Interviewer: The target is a bacterial cadmium, zinc and cobalt-transporting ATPase, possibly a single domain of it.

Target sequence: MKKKFKLQDLDCANCAAKMEEAIKKIQGVSDANVSFMTQKMTIEAEDGRFDEIMQEVVAVCKKVEPDCVIQL

Starting nanobody, numbered sequentially along the chain: QWQLVESGGGLVQAGGSLRLSCTASGFTLRYYAQAWYRQTAGNEREWVAFILINGRTFYAKSVKGRFTISRDNAKNTVYLQMNSLKPEDTAVYYCLTVRDDDEDDKPYTYWGQGTPVTVSS

Computed backbone of the complex, before any changes:
Amino acid sequence: MKKKFKLQDLDCANCAAKMEEAIKKIQGVSDANVSFMTQKMTIEAEDGRFDEIMQEVVAVCKKVEPDCVIQL
Amino acid sequence: QWQLVESGGGLVQAGGSLRLSCTASGFTLRYYAQAWYRQTAGNEREWVAFILINGRTFYAKSVKGRFTISRDNAKNTVYLQMNSLKPEDTAVYYCLTVRDDDEDDKPYTYWGQGTPVTVSS
């Protein structure tokens, strides 16, 4: 399953890169892109675990940039 | 076809100012983010300034306080005002836009052809 999400308040291009790297390390994620320019992310992950994986994505992104909100 | 055309480059004396323009055709700039990059001979393109869809702007450390990116939606044009120019600002300047609509898999970057800027001592 692949889904795209809008990001709110992603203010740091290096933070976007750190988020992308951290998301790619989550078990069940096959691909991830976090774009500072477009303020969006794309997540490809296991269909049956997608919502569970997205909770992990939210958690890792919060550690990198607490003010950034993923619009689910 | 999505096109970007830069203009306004040229030769300018150190300490001087120059305004670059980048006009879009085939799409409306205000729905997308834009950036200026620059490239010196033999090097990779480097980031200069971003302007996001919501109008927020960001600058490379080397140009912050001297350069200003802006967008005129009525003219479908993005600008780079370059003040207090230095010889190290000599480069070919490129504008770009990034398309990432809801149905797109990944962001895609459209580049202009570039406009050369030379800053003499």

Designer: Every structure and every effect on binding here is a computational prediction, not a measurement.

Interviewer: The first round is D104S, in the binder's CDR3. What happens?

Designer: The predicted effect is neutral, so the starting design remains the baseline. D104 hydrogen-bonds to target K4 through its backbone, which serine can also do. Serine adds another hydrogen bond to K4, and binder D105 gains a salt bridge to target K2, without evident benefit.

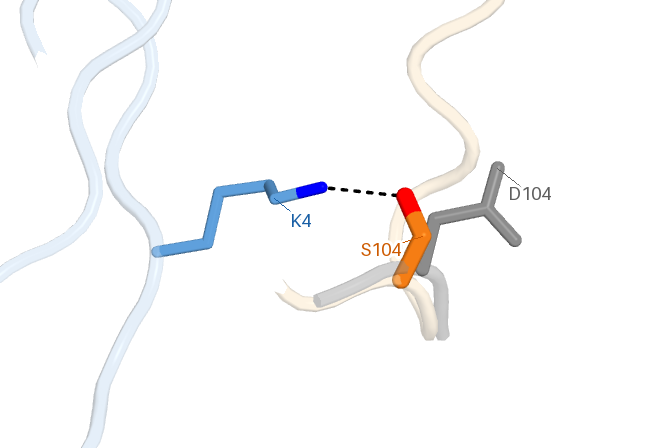
D104S beside target K4, with the old side chain in gray, the new one in orange and the target in blue. Dashes in these pictures mark polar contacts in a single prediction; a bond that most other predictions lack is treated as absent in the text.

Interviewer: What about A33G in CDR1, with D100Y and D104T in CDR3?

Designer: The modelled interface deteriorates sharply, and the binder cannot be placed reliably. In the baseline, A33 touches target M37, while D100 forms a salt bridge with target K4 and a hydrogen bond with target T38. A bulky, uncharged tyrosine probably suits that polar spot poorly, but the three changes cannot be separated.

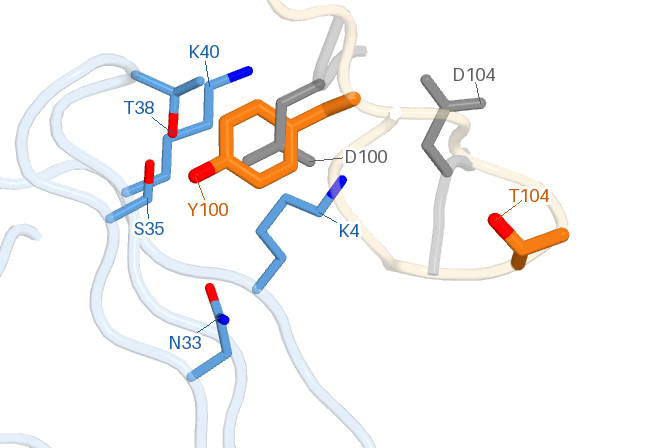
D100Y and D104T laid onto the baseline pose, near target K4, T38 and K40.

Interviewer: And F58D in CDR2, together with D102E and D104T?

Designer: That variant is predicted to bind more weakly, with an uncertain pose. F58 lies against target D11 and F36, so aspartate would remove an aromatic contact and bring like charges together. That is only a plausible cause, since D102E also lengthens the side chain that pairs with target K40, and D104T adds a branch beside a hydrogen-bonded backbone.

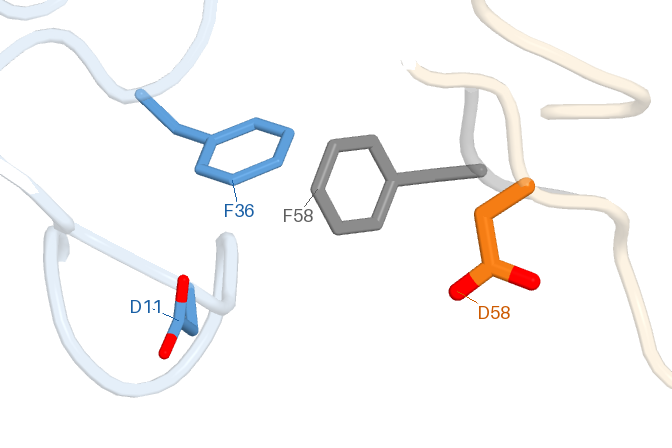
F58D with target D11 and F36.

Interviewer: How does A33G do alone?

Designer: The modelled interaction is about as strong as before, and the baseline stays. Without the methyl group, position 33 only grazes target M37, so that contact seems dispensable. The salt bridge from binder D105 to target K2 appears again. A33G by itself therefore doesn't account for the loss seen with D100Y and D104T.

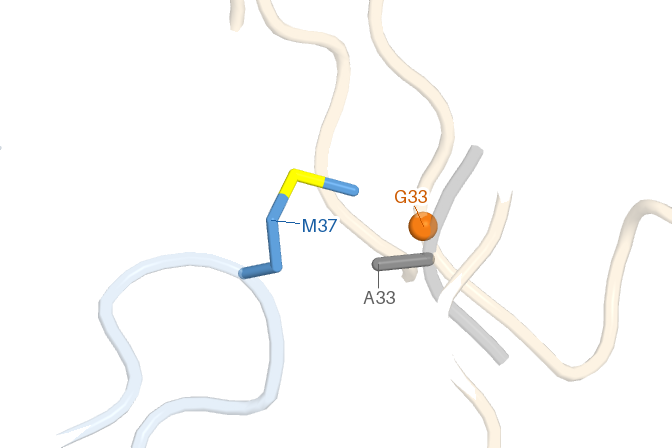
A33G beside target M37.

Interviewer: What comes of L52N in CDR2, paired with D104K?

Designer: The predicted effect is strongly negative, and no dependable pose emerges. L52 rests against target M37 and Q39, and polar asparagine is probably a poorer neighbour for methionine. D104K also puts a positive charge near target K4, so either change could contribute.

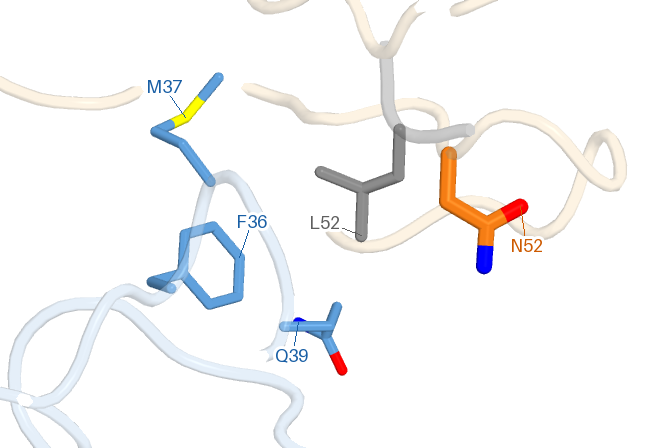
L52N with target F36, M37 and Q39.

Interviewer: Suppose R56T, D100S and K106N come together.

Designer: This is expected to be a much weaker binder, and its placement is unresolved. Each change removes a charge used in a salt bridge: binder R56 with target D11, binder D100 with target K4, and binder K106 with target D31. The round doesn't say which loss matters most.

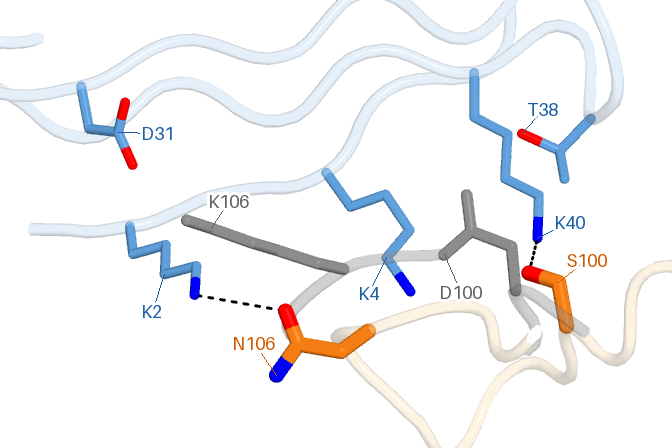
D100S and K106N near target K2, K4, D31, T38 and K40.

Interviewer: Back in CDR1, what does A33I do?

Designer: The modelled interaction gets far weaker, leaving no trustworthy pose. Target M37 is already surrounded by binder A33, A35, F50, L52, L96 and V98. Since glycine is tolerated and isoleucine is not, I infer that space is the limit: a larger, branched side chain would crowd the methionine's pocket, however hydrophobic it is.

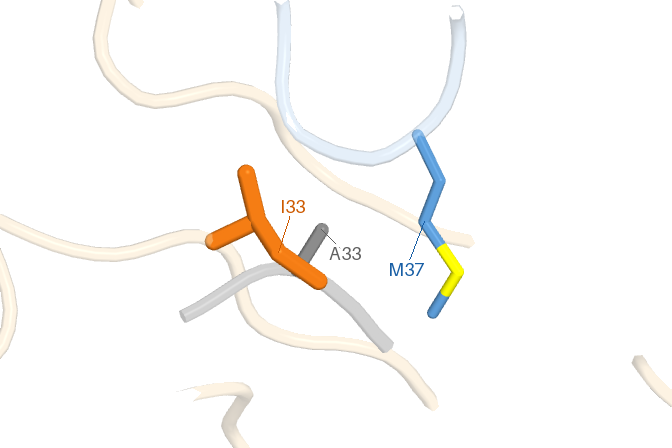
A33I beside target M37.

Interviewer: And Q34M, also in CDR1, with L52N?

Designer: The modelled interface deteriorates badly, and the pose is again in doubt. Q34 makes only glancing contact with target M37, whereas L52 helps enclose it. L52N now features in two large losses, which makes it a suspect, though neither round tests it alone.

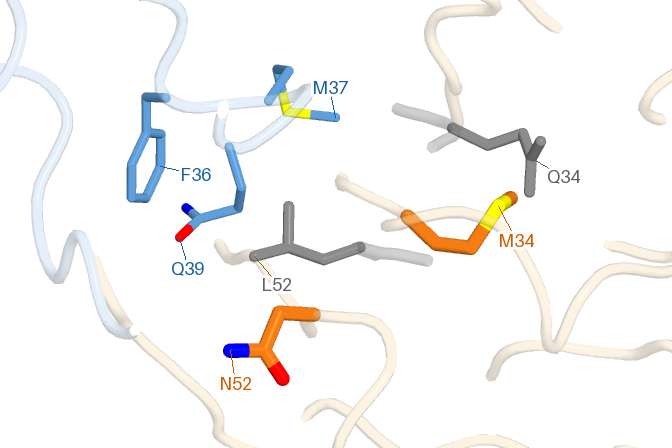
L52N and Q34M with target F36, M37 and Q39.

Interviewer: How about L52I, R56K and D100S?

Designer: The variant is predicted to bind much more weakly, with no settled placement. Isoleucine keeps the hydrophobicity beside target M37 but alters the shape, and lysine keeps the charge facing target D11 but shortens the reach. Serine gives up the salt bridge to target K4. Any of these could matter.

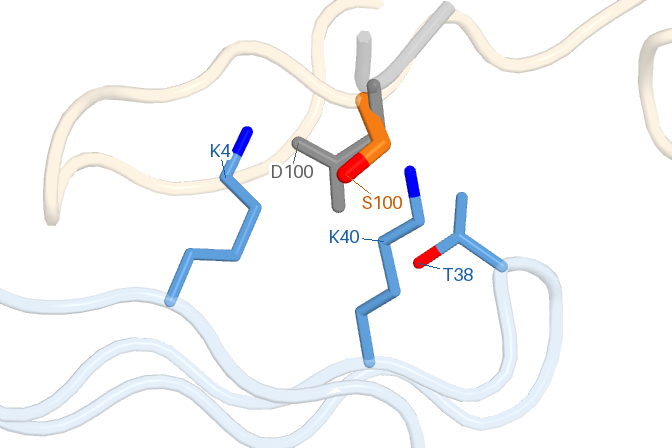
D100S laid onto the baseline pose, with target K4, T38 and K40.

Interviewer: What does K106F do in CDR3?

Designer: The modelled interface improves, and this becomes the baseline. Lysine makes a salt bridge with target D31, while phenylalanine lies across target D31, N33 and T42, all in strands. A flat ring can cover such a surface even when its residues are polar, and that seems worth more than the charge pair. Binder D105 also pairs with target K2, but that contact has already appeared without a gain.

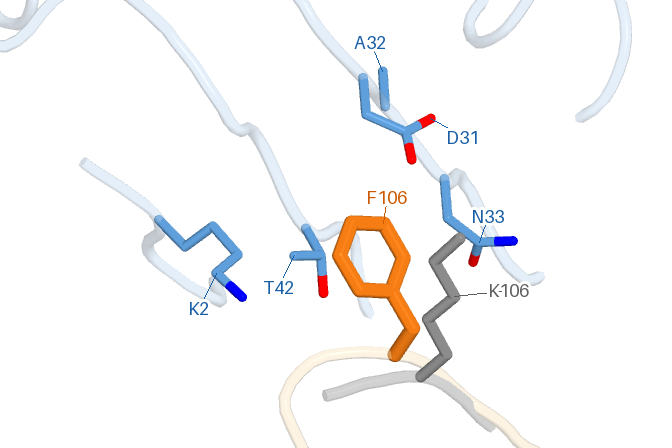
K106F with target K2, D31, A32, N33 and T42.

Interviewer: On that baseline, what about F50Y in CDR2?

Designer: Predicted binding is essentially unchanged, so F50 stays. Either ring sits against target A13, F36 and M37. The added hydroxyl seems to be accommodated without finding a partner.

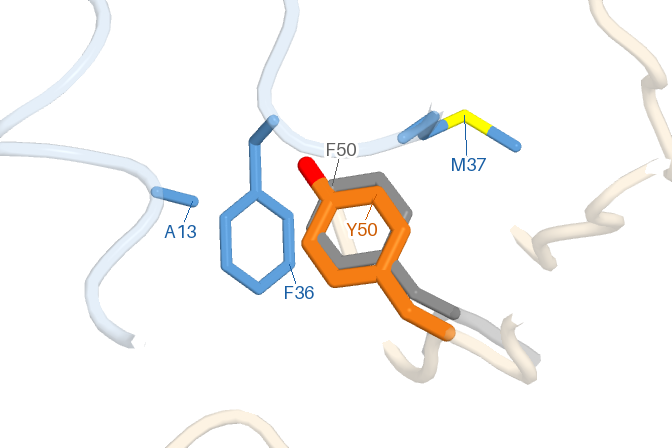
F50Y with target A13, F36 and M37.

Interviewer: What happens with R56Q, F58L and D105N?

Designer: The modelled interaction gets stronger, and all three enter the baseline. In CDR2, Q56 loses the salt bridge to target D11, and L58 touches target F36 but no longer D11. In CDR3, D105 has a salt bridge to target K2 and a backbone hydrogen bond to target T42, which N105 trades for a backbone hydrogen bond to target K4.

The loop's other contacts shift too. Binder D104 now touches target K3 and bonds to the backbone of K4, binder F106 reaches target A32, and binder D101 loses its bond to target K4. Since CDR2 only loses contacts, I suspect the gain comes from CDR3, but this round cannot establish that.

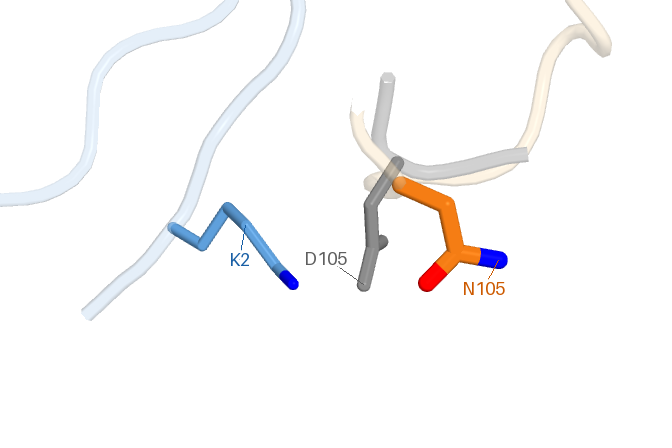
D105N beside target K2.

Interviewer: And D102E with P107D, both in CDR3?

Designer: The predicted effect is negative and large, with no reliable pose. P107 rests on target N33, and proline also restricts the backbone, so aspartate might loosen the loop right beside binder F106. D102E could also disturb the salt bridge to target K40, so the cause remains open.

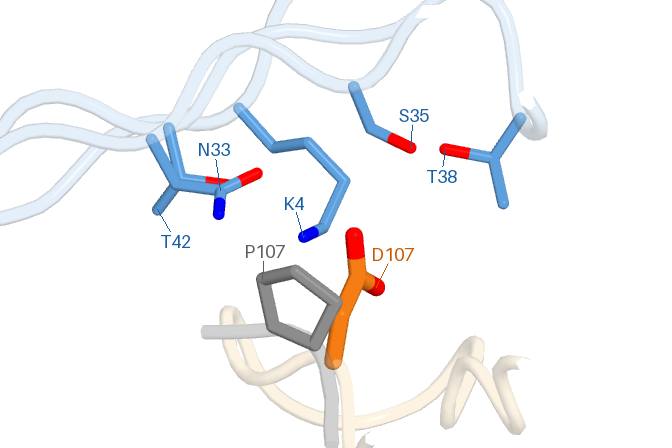
P107D laid onto the baseline pose, near target N33, S35 and T42.

Interviewer: What about D100T, D104Y and N105D?

Designer: That is expected to be a far weaker binder, and its position on the target is unclear. Threonine cannot replace the salt bridge from D100 to target K4. Tyrosine adds bulk where D104 meets target K2 and K3, and N105D restores the earlier charge. Every variant lacking D100 has fared much worse, though always with other changes present.

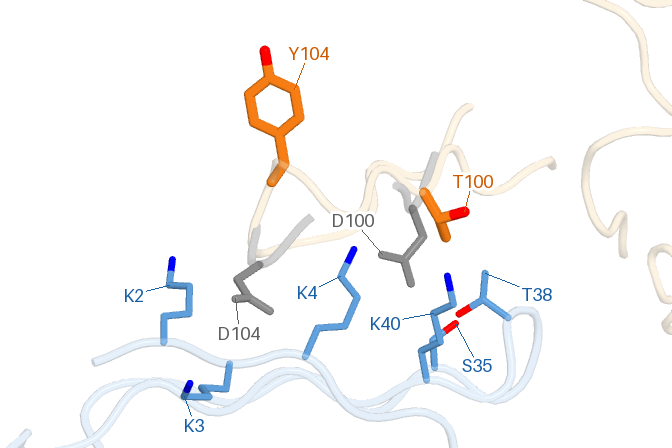
D100T and D104Y near target K2, K3, K4, T38 and K40.

Interviewer: What if Q56R and L58F put the starting CDR2 residues back?

Designer: The design is predicted to bind more tightly and becomes the baseline. R56 regains its salt bridge to target D11, and F58 again covers target D11 and F36. Elsewhere, binder D104 moves to a backbone hydrogen bond with target K2, binder D100 settles against target K4, and binder D102 loses its salt bridge to target K40.

So the earlier CDR2 pair was a cost hidden within a gain. This design differs from the K106F baseline only by D105N and comes out ahead of it, so that change can now take credit.

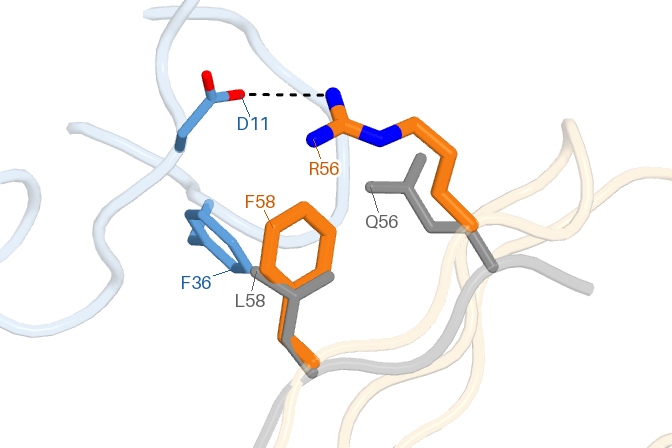
L58F and Q56R with target D11 and F36.

Interviewer: How does F106N fare?

Designer: The modelled interaction gets much weaker, so F106 stays. In the baseline, its ring spans target K2, D31, A32, N33, T42 and E44, whereas asparagine offers just a hydrogen bond to K2. Binder D104 and N105 also lose their backbone bonds to the target. Binder D100, D101 and D102 recover polar contacts with target K4 or K40, but these apparently cannot replace the broad packing.

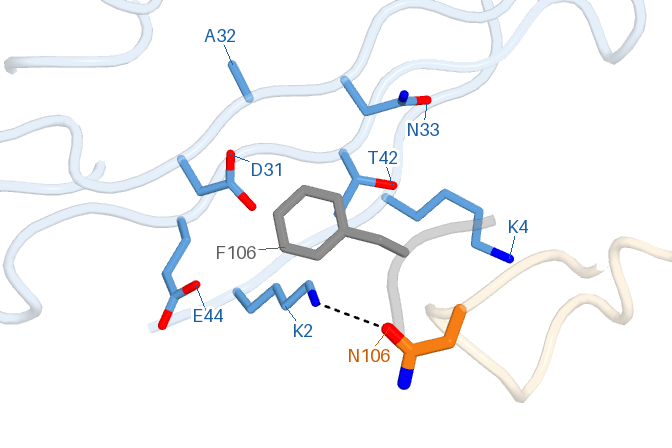
F106N with target K2, D31, A32, N33, T42 and E44.

Interviewer: Which design is best overall?

Designer: The starting nanobody with D105N and K106F. It is predicted to bind far more tightly than the start, and its interface is modelled with moderate confidence.

Final sequence: QWQLVESGGGLVQAGGSLRLSCTASGFTLRYYAQAWYRQTAGNEREWVAFILINGRTFYAKSVKGRFTISRDNAKNTVYLQMNSLKPEDTAVYYCLTVRDDDEDNFPYTYWGQGTPVTVSS

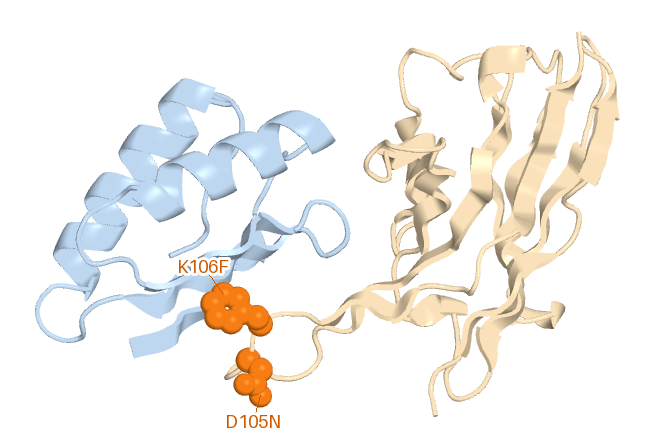
The whole final complex, with the target in pale blue, the binder in pale orange and the side chains changed by D105N and K106F as orange spheres.

Interviewer: What does this target want from a binder?

Designer: The predictions favor a hydrophobic pocket around target M37, formed by binder A33, A35, F50, L52, L96 and V98. Position 33 should stay small, and position 50 accepts phenylalanine or tyrosine. Near target D11 and F36, they favor the positive R56 and aromatic F58 as a pair.

In CDR3, they favor an aromatic ring at 106 across the target's strands, and neutral asparagine over aspartate at 105. An acidic D100 facing target K4 looks worth keeping, as do binder L52 and P107, although that evidence comes from combined changes.

The clearest things to avoid are bulk at binder position 33 and a small polar residue at 106. Nor is every salt bridge worth protecting: at both 105 and 106, the modelled interface improves when one is given up.